Tuning a nanobody against the Cardinium dITP/XTP pyrophosphatase

The starting design is a 118-residue nanobody that sits on the dITP/XTP pyrophosphatase from Cardinium mainly through CDR1 and a very acidic CDR3. All structures and binding outcomes here are computed, not measured.

Target sequence: METIAFVTSNALKLQDVKAILEDNVAFKFIHYDIALPELQASPDEISMNKCVTAATILQGPVVVEDTSLSCPSLNGLPGPYIKTFLAHIGLEGVARLLVSFPDKTAEARSTFAYTAGPNQPVKLFTGSMHGKIIMPHATNGVAGMHWGYIFQPDGHAVCYASLDKTKKNKISHRYKALIQLKDYLINNNVKK

Starting design: QVQLVQSGGGLVQAGGSLRLSCAASVRNFSKLNLGWYRQAPGKQRELVADIDSNGRTNYADSGKGRFTISRDNAKNTVYLQMNRLKPEDTAVYYCHAGDGSGDDDDAWGQGTQVTVSS

Co-folded model of the target and the binder:
């Protein structure tokens, strides 16, 4: 059984990712909570650099994940910096960035980066979900400080955070990326 | 899927107290931000209290001075102690857990009824 490190500080993400990746396969994911630098760069560059750093620390195969929220009216911002924006200006603050733009559209993207070890190539797997930015409907405490409360997916009447699990699984940017990663690991094995 | 299992609640007379509990089936519970919300019939769900991963608390005006949120990271559990309950506190109470990094991940408990009779 092949063991792959999944490096994340997000406790909620781990269970969902493991459930999808470990279903009916002969490899196992071990969680590591390591702070990885996110230097100013494109979403792909950030994911690649985090993956290389994690593989260097752990000396083995690793997977990392990054999420970005990109608005065409803001030329792709906040992009990979959505978490920093939320921490500093909150849900309403982010939504208000678009108040003067007619185009409220946005793309949520999940990128998984995998490498077989230090000095091995990094492979990227991305999934996208399209929608628009909306104002938050209610007071959100610290547990609800995420972009799913201000993002309305195309074809739905409510924000992403309000969708039930069945509907989320059909459109999830993370699920789309995970399936590609899983297929790669199965078909190309985890050695290199 | 992370599961949040709530316990506590029920019927209590005005002036009474209840403690709500919410246990999480998750690794690294200490990294989560947690909250309690309530929803009365015909109203929107509203924040009651929250507590971040560093233990910092915030309270809505409706329960300030009467309600206390706390967490026990060893038991993966968050609590809401509700004192001097009023009929206006009657609602379904929900616990809420979110990642502290701003990802799109959060989880809700199943809800527990609190009924305060006069």
């Amino acid at each position: 059984m092949e063991t792959i490190a999944f490096v994340t500080s997000n406790a909620l993400k781990l269970q969902d990712v493991k459930a999808i990746l470990e279903d009916n396969v002969a490899f196992k994911f071990i969680h590591y909570d390591i702070a990885l630098p996110e230097l100013q760069a494109s979403p792909d560059e950030i994911s690649m650099n985090k993956c290389v750093t994690a593989a260097t620390i752990l000396q083995g195969p690793v997977v990392v994940e990054d999420t970005s929220l990109s608005c065409p009216s803001l030329n792709g911002l906040p992009g990979p910096y959505i978490k920093t924006f939320l921490a500093h200006i909150g849900l309403e603050g982010v939504a208000r960035l678009l108040v003067s733009f007619p185009d409220k559209t946005a793309e949520a993207r999940s990128t998984f980066a995998y490498t077989a070890g230090p000095n091995q190539p990094v492979k990227l797997f991305t999934g996208s979900m399209h929608g628009k930015i909306i104002m938050p409907h209610a007071t959100n405490g610290v547990a609800g400080m995420h972009w799913g409360y201000i993002f309305q997916p195309d074809g739905h009447a409510v924000c992403y955070a309000s969708l039930d699990k069945t509907k989320k699984n059909k459109i999830s940017h993370r699920y789309k990326a995970l399936i590609q990663l899983k297929d790669y690991l199965i078909n190309n094995n985890v050695k290199k | 899927q992370v599961q949040l299992v709530q316990s506590g609640g029920g019927l209590v007379q005005a002036g009474g107290s209840l403690r709500l509990s919410c246990a999480a089936s998750v690794r690294n519970f200490s990294k989560l931000n947690l909250g309690w919300y309530r929803q009365a019939p015909g109203k929107q769900r509203e924040l009651v209290a929250d507590i971040d991963s560093n233990g910092r608390t915030n309270y809505a005006d409706s329960g300030k001075g009467r309600f206390t949120i706390s967490r026990d990271n060893a038991k993966n559990t968050v609590y809401l102690q509700m004192n001097r309950l009023k009929p206006e506190d009657t609602a379904v109470y929900y616990c809420h857990a979110g990642d502290g990094s701003g990802d799109d991940d959060d989880a809700w408990g199943q809800g527990t009824q609190v009924t305060v009779s006069s």

Numbering runs sequentially along each chain, not by an antibody scheme. CDR1 rests against the target's Ala11 and Leu12, and its Lys31 forms a salt bridge with target Asp33. In CDR3, Asp103 pairs with target Lys13, Asp104 and Asp105 pair with target Arg174, and Asp106 hydrogen-bonds to target His146 and Tyr149. Each variant is compared with the working design, meaning the best so far.

For G98T/S101D/D104P, the predicted call is better. The binder's Thr98 hydrogen-bonds to the backbone of target Gly144, where glycine made little contact. Ser101 only grazed target Lys83, whereas Asp101 lies against it, hydrogen-bonds to target Asn10 and pairs with target Lys13. Pro104 gives up the salt bridge to target Arg174 but keeps the target's Trp147 and Tyr160 and adds His146, aromatic neighbours that generally suit a proline ring. No single mutation can be credited, and all three enter the working design.

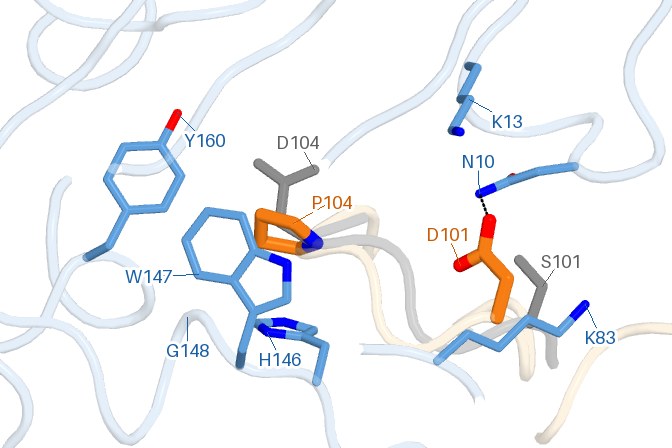
D104P and S101D, with old side chains in gray, new ones in orange, and target residues including Asn10, Lys13 and Trp147 in blue. Throughout, dashed lines are the polar contacts of just the one model drawn; the text goes by what most predictions agree on, which may be fewer bonds.

The D99N/G102N variant is predicted to bind less tightly than the working design. The binder's Asp99 simply leaned on target Asn10, and Asn99 adds hydrogen bonds to it and to the target backbone at Ala11 and Leu12. However, Asn102 trades glycine's backbone hydrogen bond with target Trp147 for contact with target Leu86, and binder Asp101 loses its salt bridge. Those losses may outweigh the gains, and neither mutation is kept.

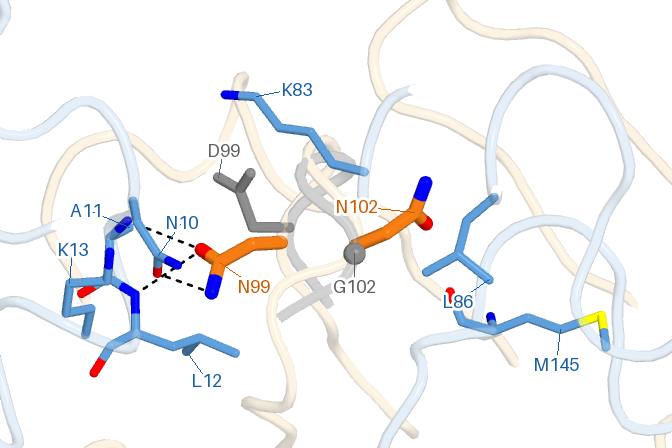
G102N and D99N beside target Asn10, Ala11, Leu12 and Leu86.

In the R27W/N28G variant, predicted recognition of the target improves. In CDR1, Arg27 offered a hydrogen bond to the backbone of target His31, while Trp27 spreads across the target's Ser9, Ala11, Leu14, His31 and Asp33. Gly28 loses the asparagine's hydrogen bond to target Asp33, and binder Asp99 gains bonds to the target backbone at Ala11 and Leu12. Burial of the broad indole ring is a plausible cause, though it is not tested alone. Both mutations carry forward.

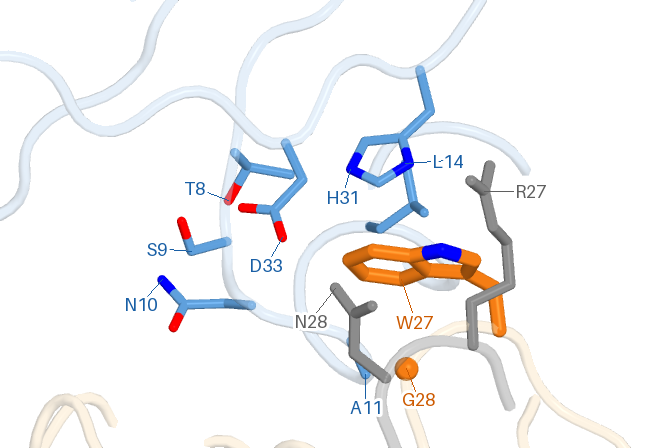
R27W and N28G with target Ser9, Ala11, Leu14, His31 and Asp33.

G28M is predicted to make the nanobody a stronger binder. Its Gly28 hardly reached target Ala11, but Met28 settles against the target's Ala11, Leu14 and His31. Binder Trp27 shifts too, leaving target Ala11 and Asp33 for Gln15 and Lys18. A flexible nonpolar side chain seems to fill this patch while letting the tryptophan lie along the helix. Met28 joins the working design.

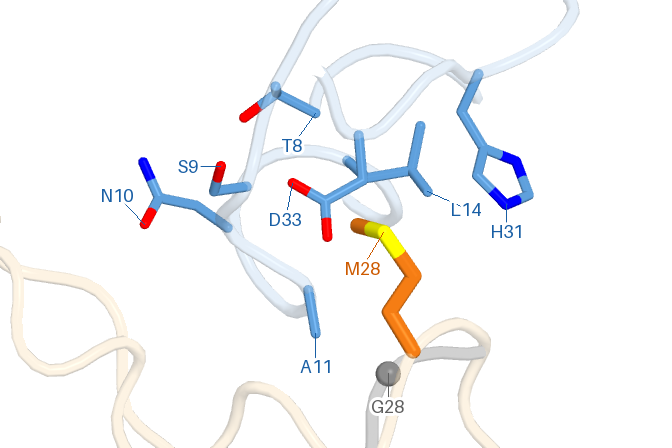
G28M with target Ala11, Leu14 and His31.

Modelled in complex with the target, W27R/P104D/D106E looks like a far weaker binder. Arg27 only skims target Gln15 and His31, giving up the tryptophan's broad contact. In CDR3, Asp104 regains the salt bridge to target Arg174, and Glu106 keeps the hydrogen bonds to target His146 and Tyr149. Losing the tryptophan is the most visible cost, although removing proline could also loosen the loop. The working design stays as it is.

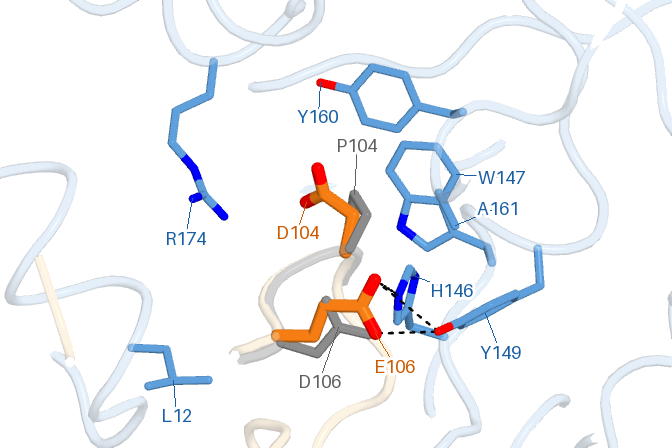
P104D and D106E near target His146, Trp147, Tyr149 and Arg174.

If the binder acquires A97Q/D103N, the complex is expected to be far less stable. Binder position 97 just brushes target Leu12 with either residue. Asn103 removes a negative charge close to target Glu65, but it also loses the salt bridge to target Lys13 and the hydrogen bond to target Thr67. The carboxylate may be worth more than the repulsion costs, or Gln97 may disturb the base of CDR3. The pair is dropped.

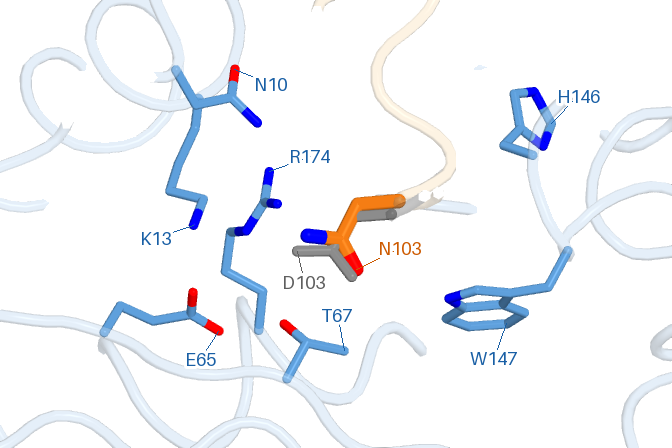
D103N among target Lys13, Glu65 and Thr67.

D105Y gets a computed call of worse. The binder's Asp105 touches target Leu12 and pairs with target Arg174, despite sitting near target Asp16. Tyr105 rests against that arginine with no salt bridge and loses the leucine contact. Charge pairing appears more useful here than aromatic bulk, and the aspartate stays.

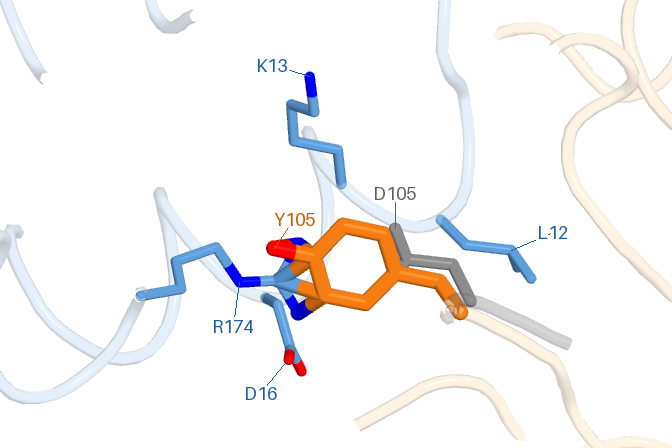
D105Y with target Leu12, Asp16 and Arg174.

The M28Q/K31R variant binds less tightly in the prediction. Binder Gln28 hydrogen-bonds to target Asp33 but abandons the patch that methionine covered. Binder Arg31 exchanges lysine's salt bridge with that aspartate for a hydrogen bond to the backbone of target Ser9, and Trp27 comes away from target Gln15 and Lys18. The new polar contacts probably do not repay these losses, and both mutations are set aside.

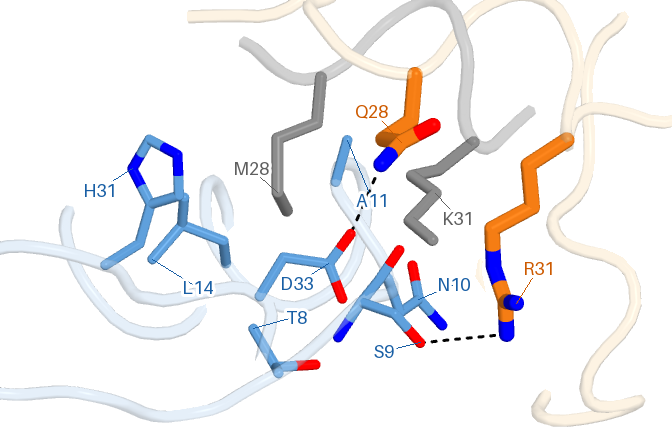
M28Q and K31R near target Ser9, Ala11, His31 and Asp33.

With M28T, modelled recognition is poorer than in the working design. The short, branched threonine makes only glancing contact with the target's Ser9, Ala11 and Asp33, and binder Trp27 again loses target Gln15 and Lys18. This single mutation supports the idea that methionine both reaches the Leu14 patch on the target and helps position its neighbour. Met28 is retained.

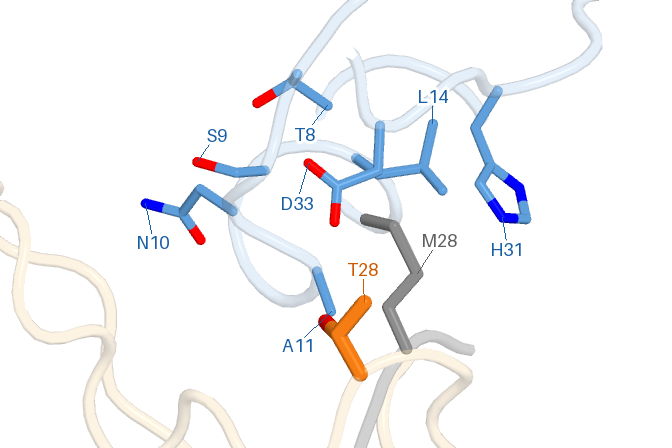
M28T beside target Ser9, Ala11, Leu14 and Asp33.

W27R/D101T leaves the nanobody with weaker predicted binding. Arg27 hydrogen-bonds to target His31 but no longer covers the adjacent helix. Thr101 loses the aspartate's hydrogen bond to target Asn10 and its salt bridge to target Lys13, while binder Asp99 loses bonds to the target backbone. Either mutation could be responsible, and neither is adopted.

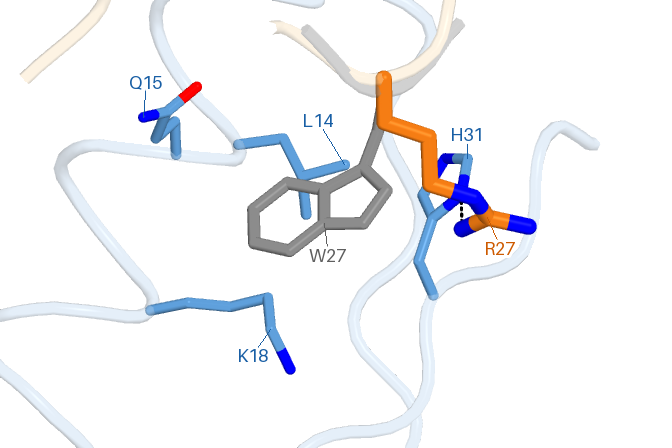
W27R with target Leu14, Gln15, Lys18 and His31.

In the modelled complex, D99S/D103W/P104Q appears to bind far more weakly. Ser99 hydrogen-bonds to target Asn10 but loses the aspartate's hold on the target backbone from Ala11 to Lys13. Trp103 makes broad contact, including with target Lys13, Glu65 and Arg174, yet forms no salt bridge. Gln104 adds hydrogen bonds to target His146 and His173, while binder Gly102 loses its bond to target Trp147. Extra contact seems a poor substitute for well-placed charges, and the variant is discarded.

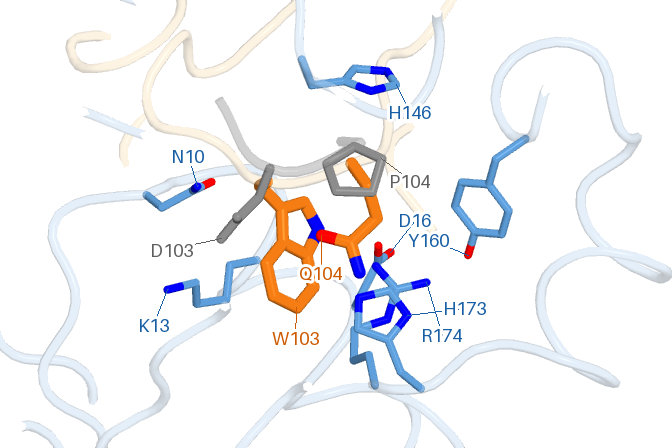
D103W and P104Q among target Lys13, His146, His173 and Arg174.

Should the binder take on D99L alone, the predicted complex becomes much less stable. Leu99 still touches target Asn10 but cannot make the side-chain hydrogen bonds to the backbone of the target's Ala11, Leu12 and Lys13. Those residues begin a helix, where exposed amide groups welcome a carboxylate, so Asp99 probably acts as a helix cap. Binder Trp27 also slips off target Gln15 and Lys18. The working design keeps Asp99.

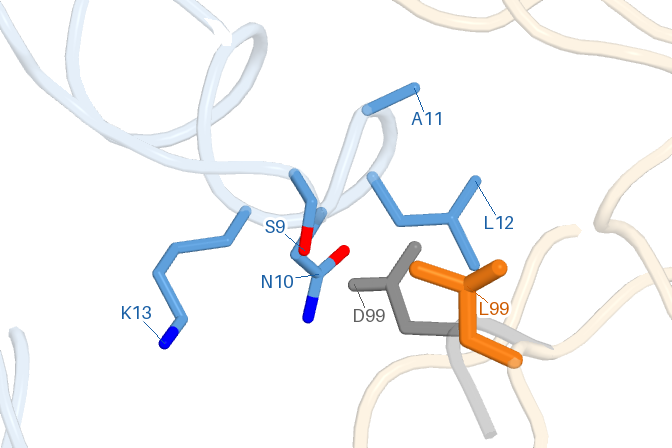
D99L against target Asn10, Ala11, Leu12 and Lys13.

On L32D/G102S, the predicted call is far worse. The binder's Leu32 nestles against target Ala11 and Leu12, while Asp32 finds no lasting contact, understandably for a charge facing a nonpolar surface. Ser102, like asparagine earlier, touches target Leu86 and loses the backbone bond to target Trp147. The two effects cannot be separated, and both mutations are dropped.

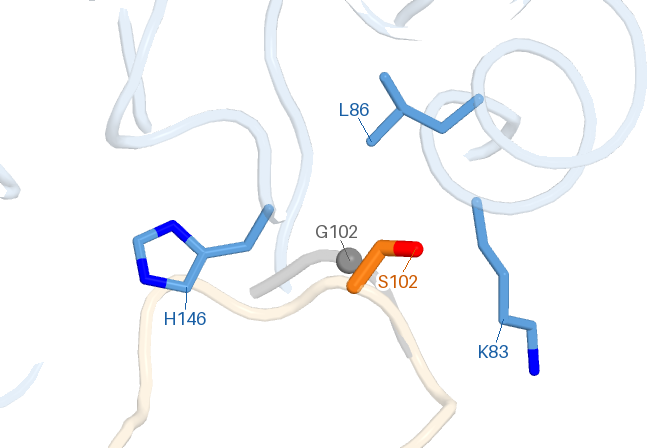
G102S near target Lys83, Leu86 and His146.

The A97W/D105E variant is computed to bind less tightly than the working design. Binder Trp97 has no more contact with target Leu12 than alanine did, and Glu105 reproduces the aspartate's interactions, including the salt bridge to target Arg174. The contacts do not explain this result. Neither mutation carries forward.

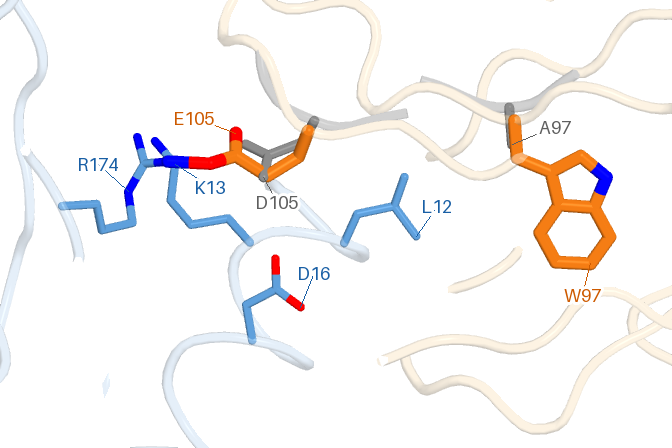
D105E and A97W with target Leu12, Asp16 and Arg174.

In D99W/G102Y, predicted recognition is far poorer. Binder Tyr102 keeps the backbone bond to target Trp147 and adds contact with the target's Lys83, Leu86, Ala87, Met145 and His146. Binder Trp99 still touches target Asn10 and Leu12 but forfeits the hydrogen bonds at the start of the helix. Given D99L, that loss is the likelier cause, leaving the tyrosine's own effect unknown. The variant is not kept.

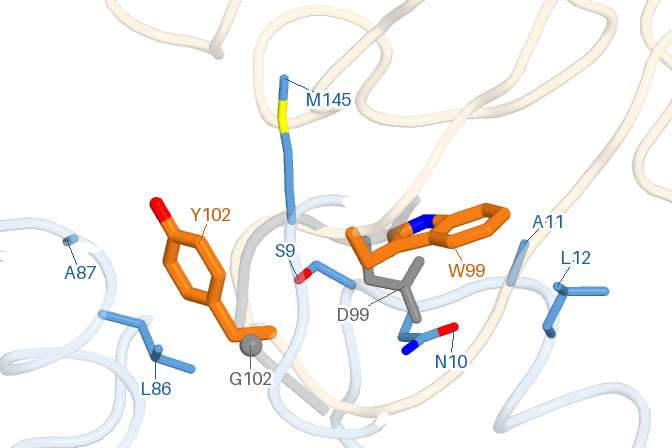
G102Y and D99W beside target Asn10, Leu12, Leu86 and Met145.

The best design overall is the one reached with G28M. It differs from the start by R27W/N28M/G98T/S101D/D104P and is predicted to bind far better, with a confidently modelled interface.

Final design: QVQLVQSGGGLVQAGGSLRLSCAASVWMFSKLNLGWYRQAPGKQRELVADIDSNGRTNYADSGKGRFTISRDNAKNTVYLQMNRLKPEDTAVYYCHATDGDGDPDDAWGQGTQVTVSS

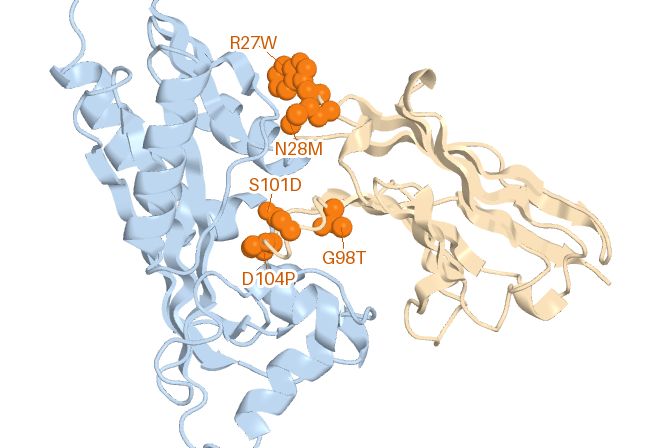
The whole final complex, with the target in pale blue, the binder in pale orange, and side chains that differ from the start as orange spheres.

The predictions favor a binder that grips the target helix beginning at Ala11 from both its end and its side. At the end, binder position 99 wants an aspartate to accept backbone hydrogen bonds. Along the side, CDR1 does best with nonpolar bulk: a broad ring at 27, a long flexible methionine at 28, and leucine at 32. Further along CDR3, the favored arrangement has Asp101 and Asp103 facing target Lys13, Asp105 facing target Arg174, and Gly102, Pro104 and Asp106 meeting the target's aromatic stretch around His146 and Trp147.

Single mutations support the binder's Met28, Asp99 and Asp105, while the other preferences rest on combined changes and modelled contacts. The predictions argue against swapping the aspartates at 99, 103 or 105 for bulky uncharged residues, even where a like charge sits nearby, and against putting short or polar side chains in place of the nonpolar CDR1 contacts.